Client: One phenylalanine stands out on a strand of my target, a cupin type-2 domain-containing protein from the TACK group, because both of the first two helices of my minibinder reach it.

The target sequence is: MKALGELFNIFNKPEYVVRPGIRLRPIYYTDVFMVILFVIEDEVPLHRHLSIQFGLILDGEAIFKIGDREFKVSGNTFYYIPSNVEHSVKVLKKPLYALDFFIPPREDYMKYFKNRSSL

The starting binder is: NERADELLEQFEQMFEVLAPLLRRMPAEDAQEIMEAVAGAMVQILEDEGLLDEETAEKLERLFVKFFRKAVGGRATERDARDFRRFVRRRLRRR

In silico complex, binder last:
Amino acid sequence: MKALGELFNIFNKPEYVVRPGIRLRPIYYTDVFMVILFVIEDEVPLHRHLSIQFGLILDGEAIFKIGDREFKVSGNTFYYIPSNVEHSVKVLKKPLYALDFFIPPREDYMKYFKNRSSL
Amino acid sequence: NERADELLEQFEQMFEVLAPLLRRMPAEDAQEIMEAVAGAMVQILEDEGLLDEETAEKLERLFVKFFRKAVGGRATERDARDFRRFVRRRLRRR
């Protein structure tokens, strides 16, 4: 990985369908962190994971449920999801574009960085 | 330790990406996120058995450096001391 001096357009990264209505573009990873651009049409079901997650909404609107709290998010909203805290997303203005950072990298998403046969 | 130094370099890379985003938010929110990031990075080193005294000192210095970058002139000297205290407490939990 080049630590410095690399530029790329995140919308030029290949896009994969995780499930109907949820797509992602693998942006960057190291042994410490992973960056993914998510494109969400309707919702992300309630789930949790060990990795802490930070994100920036690039476009769209949604209700984020993080633990017991709900937040309406839109462009320029920066959010944080603690380790193993349940969260869900309900999109209000689609599609929702979310640039997410995971520390440590999400193992279940690593396949999208290592899959050379993307269409 | 070469592996520990490699991970510290990658932590620094992540902080360079994150710092400008954190500067766009209120200082207390940026500090909360920095504390979460610090905890996660300490956990990564602990999980690999790499958190010895030397590495902990290097990590503390790295976190203080990037706290100041992310919060900048918005942080008082008291805020910086509070963040350093948080980091030291997290390092001693193990």

Consultant: That is the target's Phe78, part of a largely hydrophobic surface. Every complex we discuss is a model, and every binding outcome is a prediction rather than a measurement. Each design is compared with the baseline, the best binder so far.

Client: Take leucine in place of Gln13, which grazes target Tyr28, Thr30 and Phe33, with isoleucine in place of Ala36, which rests on target Tyr80. Which way does predicted affinity move?

Consultant: Sharply downward. No reliable pose emerges, and this design alone cannot tell us which change is responsible.

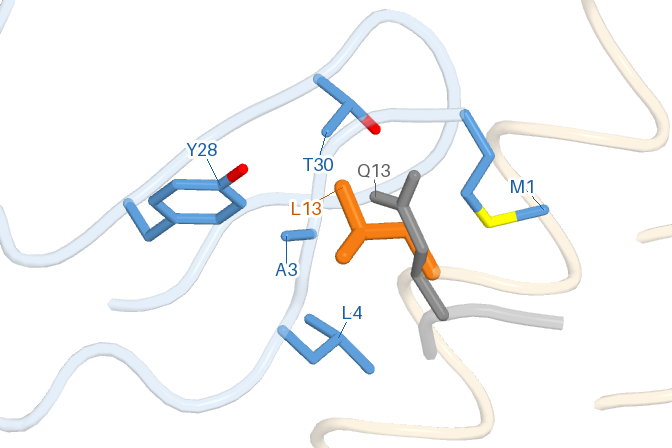
Leucine in place of Gln13 near target Leu4, Tyr28 and Thr30, with the old side chain gray, the new one orange and target residues blue. Dashes in these pictures mark polar contacts in a single prediction; the text follows the consensus of the predictions, so the two can differ.

Client: What is your verdict on aspartate in place of Gln10 with methionine in place of Val17? Both are in helix 1. Gln10 lies against the target's Thr30 to Val32 loop and hydrogen-bonds to its backbone, while Val17 touches target Phe101.

Consultant: Neutral; predicted binding is flat. Asp10 keeps a backbone bond but sits near the like charge of target Asp31, and Met17 reaches target Tyr28 and Phe33 instead of Phe101. The effects may be small or may cancel.

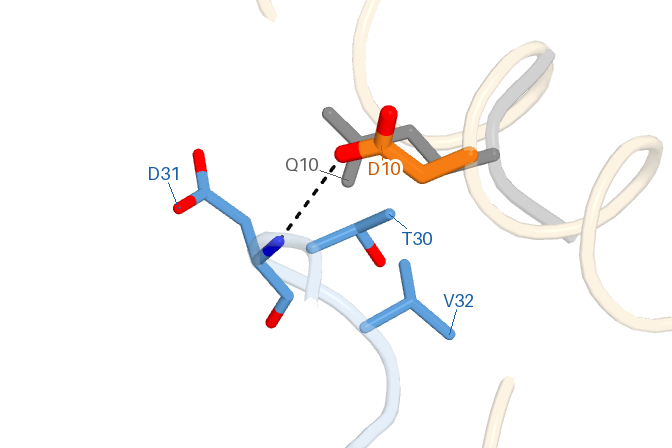
Aspartate in place of Gln10, beside target Thr30, Asp31 and Val32.

Client: Gain, loss or no change from alanine in place of Ile33, which lies in helix 2 against target Phe78 and Tyr80?

Consultant: No real change is predicted. Ala33 touches target Phe54 and Tyr80, and binder Leu22 also reaches Phe54, while binder Val37 and Ala40 give up some packing. A bulky side chain seems dispensable here.

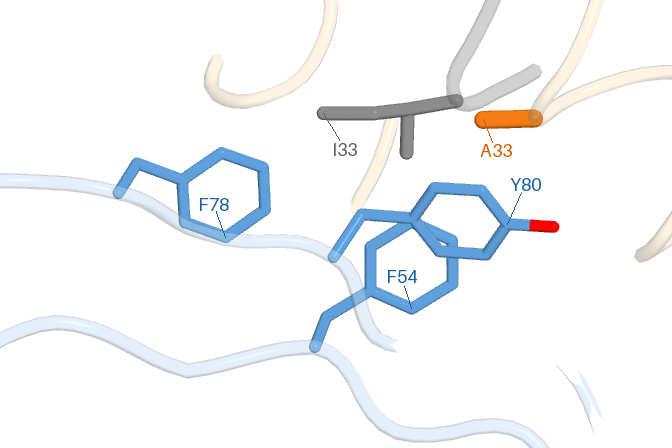
Alanine in place of Ile33, with target Phe54, Phe78 and Tyr80.

Client: Consider arginine in place of Gln13, by target Tyr28, plus phenylalanine in place of Leu18, which just brushes target Phe78. True or false: the binder falls behind the baseline.

Consultant: True, and by a wide predicted margin, with no dependable pose. A charge beside a greasy surface or crowding by the new ring could each be the cause.

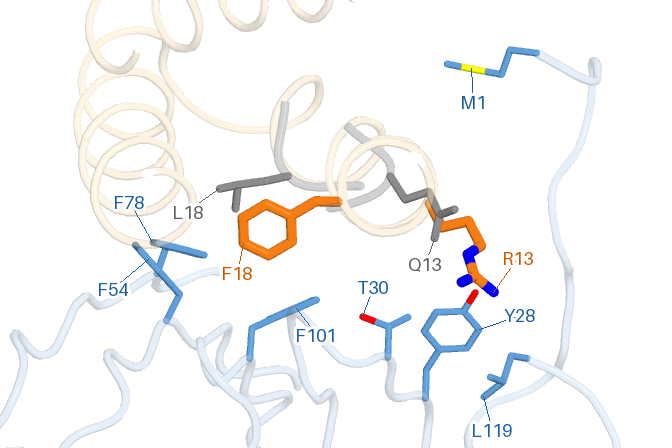
Arginine in place of Gln13 and phenylalanine in place of Leu18, with target Tyr28, Thr30, Phe54, Phe78 and Phe101.

Client: How would you classify isoleucine in place of Ala36 by itself, where the alanine meets target Tyr80?

Consultant: Strongly affinity-reducing in the prediction, without a credible pose. In this baseline, the helix may have no room for a larger, branched side chain. This change is enough to account for the first design's result.

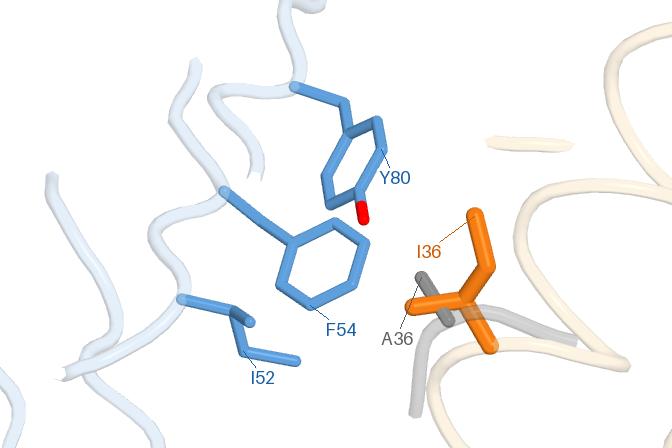
Isoleucine in place of Ala36, near target Ile52, Phe54 and Tyr80.

Client: In which direction does lysine in place of Gln13 shift affinity, given the glutamine's light touch on target Tyr28, Thr30 and Phe33?

Consultant: Downward; affinity is expected to drop. Lys13 only skims target Tyr28 and Phe33, and binder Leu22 loses target Phe78. A positive charge probably gains little beside these rings, with no salt bridge to compensate.

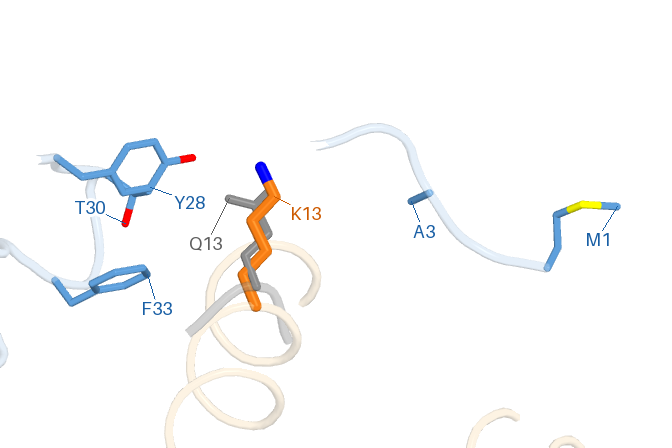
Lysine in place of Gln13, with target Tyr28, Thr30 and Phe33.

Client: How do you judge asparagine in place of Gln10, the residue bonded to the backbone of target Asp31 and Val32?

Consultant: Very unfavourable; predicted binding falls steeply and the pose is uncertain. Shorter reach is a tempting explanation, but the equally short aspartate is tolerated alongside Met17. The contacts leave this unexplained.

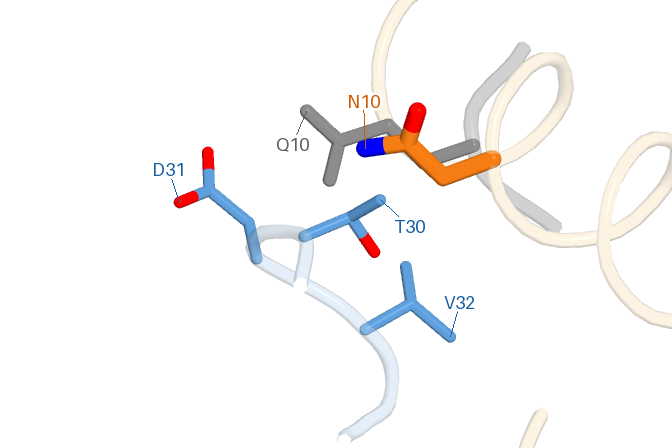
Asparagine in place of Gln10, beside target Thr30, Asp31 and Val32.

Client: Ile44, in helix 2, sits against target Val32 and Pro104. Is arginine in place of Ile44 a gain, a loss or neither?

Consultant: A large predicted loss, with no trustworthy pose. Isoleucine suits those nonpolar neighbours, whereas arginine probably forces a water-loving charge against them.

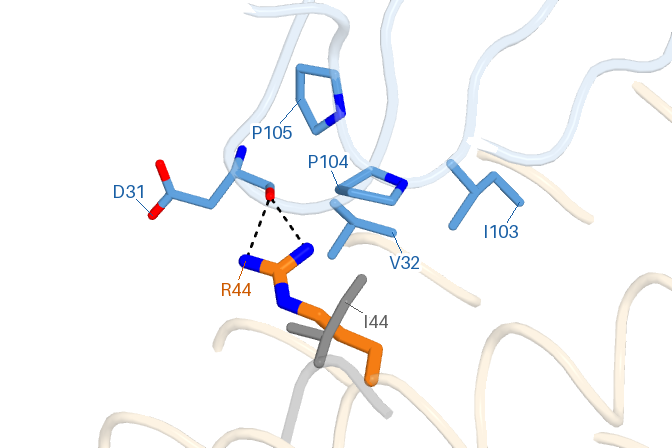
Arginine in place of Ile44, near target Asp31, Val32, Ile103 and Pro104.

Client: Now leucine in place of Met25, a loop residue on target Phe78, with alanine in place of Ile33, on target Phe78 and Tyr80. True or false: this binds less well than the baseline.

Consultant: False; it is predicted to bind better, and both changes enter the baseline. Leu25 keeps target Phe78, while Ala33 meets target Phe54 and Tyr80. Binder Leu18, Leu22 and Arg24 gain packing on the target's phenylalanines, though binder Val37 and Ala40 lose some contacts. Since Ala33 alone is neutral, Leu25 or the pairing probably helps the binder settle onto the rings.

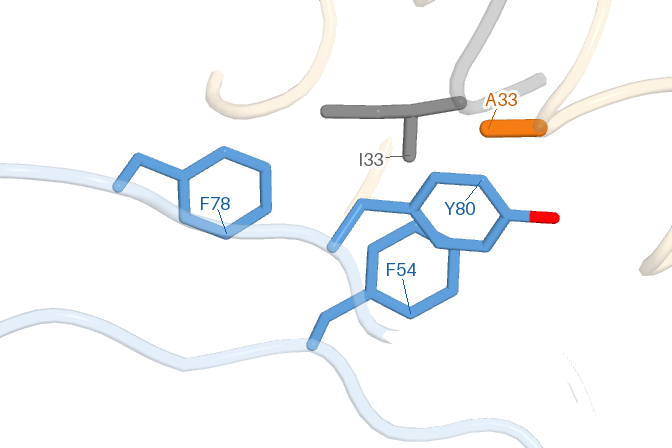
Alanine in place of Ile33, shown with target Phe54, Phe78 and Tyr80.

Client: Which class fits methionine in place of Val17, on target Phe101, combined with isoleucine in place of Ala36, on target Tyr80?

Consultant: Affinity-enhancing, by prediction, so both are carried forward. The pose shifts, and Met17 spreads across target Tyr28, Phe33, Val35 and Phe101, as a long, flexible hydrophobic chain can. Ile36 rests on target Tyr80, and binder Leu21 reaches target Leu56. Ile36 is damaging in the starting binder, so the shifted pose or the smaller Ala33, a helical turn away, may make room for it. Neither change gets sole credit.

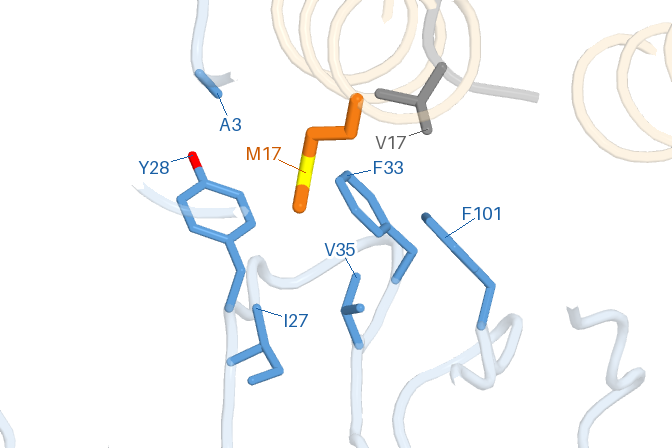
Methionine in place of Val17, among target Tyr28, Phe33, Val35 and Phe101.

Client: Binder Gln10 now hydrogen-bonds to target Thr30 and touches target Val32. Where does aspartate in place of Gln10 send affinity?

Consultant: In neither direction; predicted affinity holds, and the baseline keeps glutamine. Asp10 makes the same bond and packing, which probably explains the tolerance. Binder Arg3 loses its salt bridge to target Asp31, while binder Leu7 and Phe11 gain target Val32.

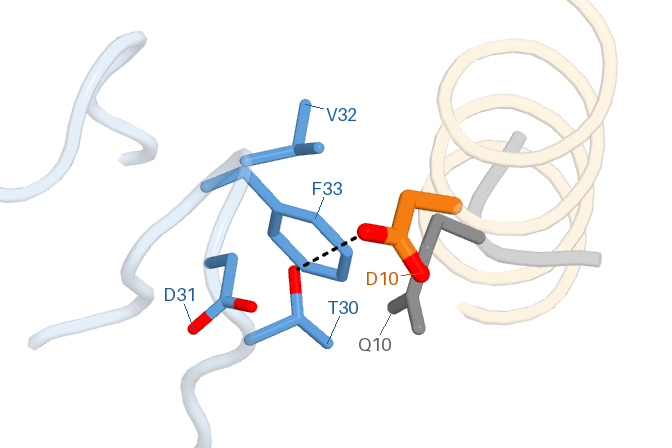
Aspartate in place of Gln10, with target Thr30, Asp31, Val32 and Phe33.

Client: What verdict goes to arginine in place of Met17, which lies among the target's aromatic rings, with alanine in place of Pro20, which touches the target's Leu7?

Consultant: Strongly unfavourable in the model, which finds no convincing pose. Burying a charge in that hydrophobic patch is a plausible cause, but removing the proline could also reshape helix 1.

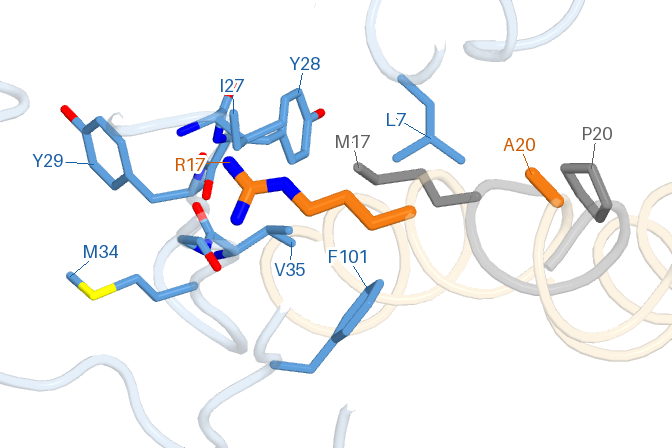
Arginine in place of Met17 and alanine in place of Pro20, laid onto the earlier pose near target Leu7, Tyr28, Val35 and Phe101.

Client: Binder Leu22 makes only glancing contact with target Phe78. Gain, loss or no change from glutamate in place of Leu22?

Consultant: A heavy predicted loss, and no reliable pose. Even a light contact can lie in surroundings too greasy for a carboxylate, and the leucine may also support the binder's own fold.

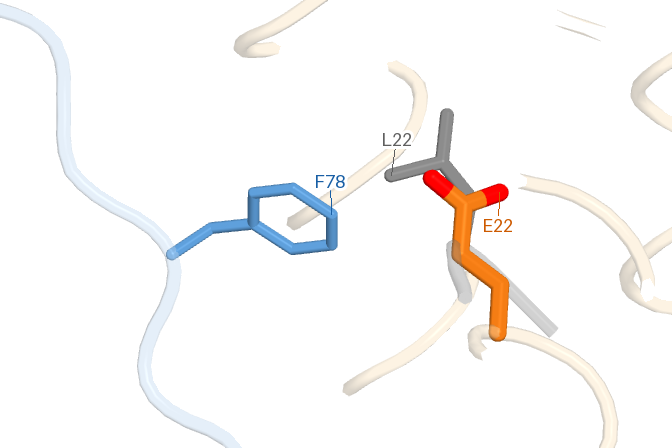
Glutamate in place of Leu22, beside target Phe78.

Client: Leu45, in helix 2, has no lasting contact with the target. True or false: phenylalanine in place of Leu45 leaves the binder weaker than the baseline.

Consultant: False; predicted binding improves, and Phe45 joins the baseline. It makes no lasting target contact either, but binder Leu7 gains target Val32, and binder Phe11 gains target Val32 and Ile103, while binder Arg3 loses its salt bridge. The effect looks indirect, perhaps through packing between the binder's helices.

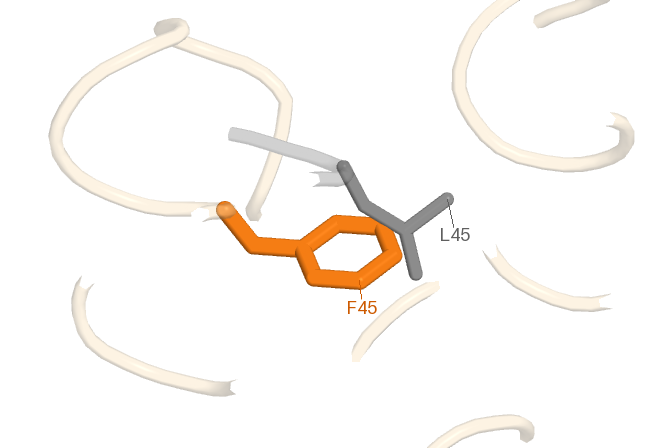
Phenylalanine in place of Leu45, with no target residue close enough to draw.

Client: Please classify isoleucine in place of Ala70, in helix 3, with glutamate in place of Asp82, in helix 4. Neither original residue holds a target contact.

Consultant: Affinity-reducing, according to the prediction. Both new residues stay off the target, yet binder Phe11 loses target Ile103, and binder Met14 and Leu18 lose target Phe54, which binder Ala40 picks up. One or both changes may disturb how the fold presents helix 1.

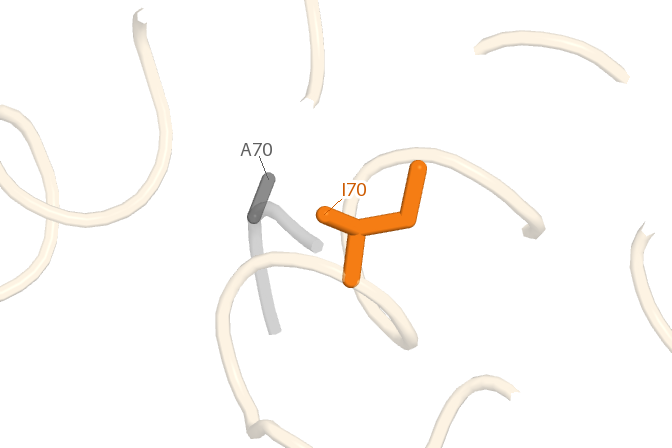
Isoleucine in place of Ala70, with the old binder laid onto the new pose and no target residue near enough to draw.

Client: Which way does affinity go with leucine in place of Gln13 and lysine in place of Arg74? Gln13 packs against and hydrogen-bonds to target Tyr28, while Arg74 is in a loop with no stable target contact.

Consultant: Neither way; it is expected to stay level, so the baseline stands. Leu13 lies against target Tyr28 and Phe33, perhaps repaying the lost bond with hydrophobic contact. Lys74 stays off the interface.

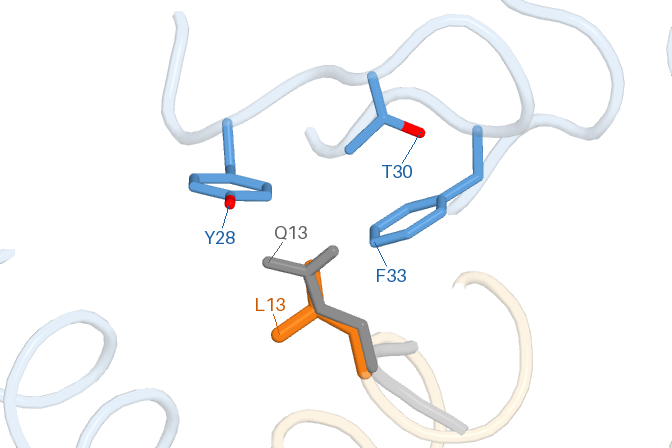
Leucine in place of Gln13, with target Tyr28, Thr30 and Phe33.

Client: And your verdict on leucine in place of Gln13, at target Tyr28, with tyrosine in place of Phe83, which is off the interface in helix 4?

Consultant: Neutral; modelled binding is flat. Leu13 again meets target Tyr28 and Phe33, and Tyr83 holds no target contact. Packing on target Phe54 passes from binder Met14 and Leu18 to Ala40, and binder Met17 loses target Val35, without evident net cost.

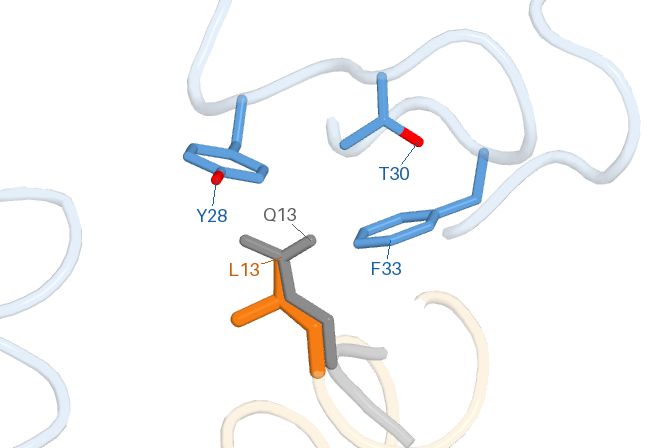
Leucine in place of Gln13, beside target Tyr28, Thr30 and Phe33.

Client: Is it gain, loss or no change for leucine in place of Gln13, at target Tyr28, with alanine in place of Val42, a helix 2 residue lacking steady target contact?

Consultant: No change is predicted, and the baseline stays. Leu13 touches the same rings, Ala42 remains off the target, and the same exchange occurs at target Phe54. With different partners giving the same result, leucine looks tolerated here rather than helpful.

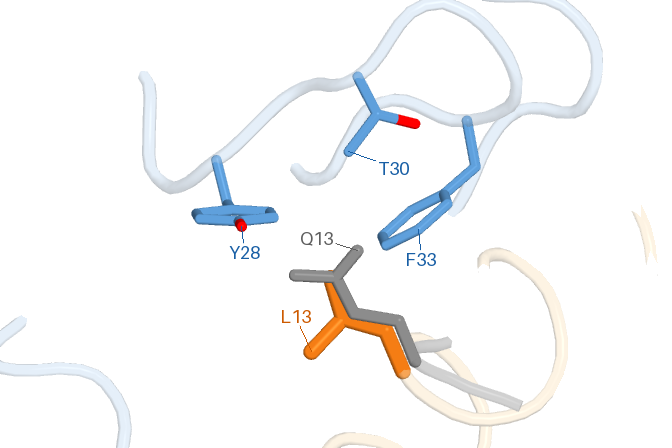
Leucine in place of Gln13, near target Tyr28, Thr30 and Phe33.

Client: Which design is best overall?

Consultant: The one carrying Met17, Leu25, Ala33, Ile36 and Phe45. It is predicted to bind far better than the start, with a confidently modelled interface.

Its sequence is: NERADELLEQFEQMFEMLAPLLRRLPAEDAQEAMEIVAGAMVQIFEDEGLLDEETAEKLERLFVKFFRKAVGGRATERDARDFRRFVRRRLRRR

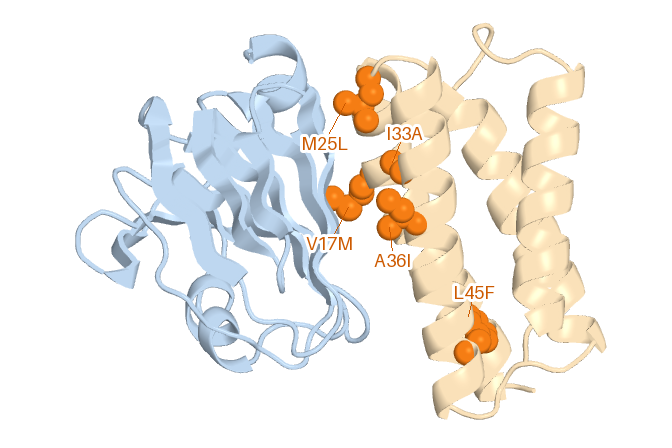
The whole final complex, with the target pale blue, the binder pale orange and side chains that differ from the start as orange spheres.

Client: So what does this target want from a binder?

Consultant: The predictions favor broad hydrophobic coverage. In binder helix 1, Met14, Met17, Leu18 and Leu21 cover the patch around target Phe101, with flexible Met17 reaching target Phe8, Tyr28, Phe33 and Val35. Binder Leu22, Ala33, Ile36 and Val37 surround target Phe78, with Ile36 and Ala40 on target Tyr80 and Leu25 on target Leu56 and Asn76. Binder Phe11 and Ile44 supply nonpolar cover for target Ile103. At the edge, binder position 10 takes glutamine or aspartate to bond with target Thr30, and position 13 takes glutamine or leucine. Away from the interface, phenylalanine is favored at binder position 45.

The predictions argue against lysine at binder position 13, glutamate at 22, arginine at 44 and asparagine at 10, and less conclusively against arginine at 13 or 17. They also argue against adding bulk without regard to context, since Ile36 is favored here only in company with Met17, Leu25 and Ala33.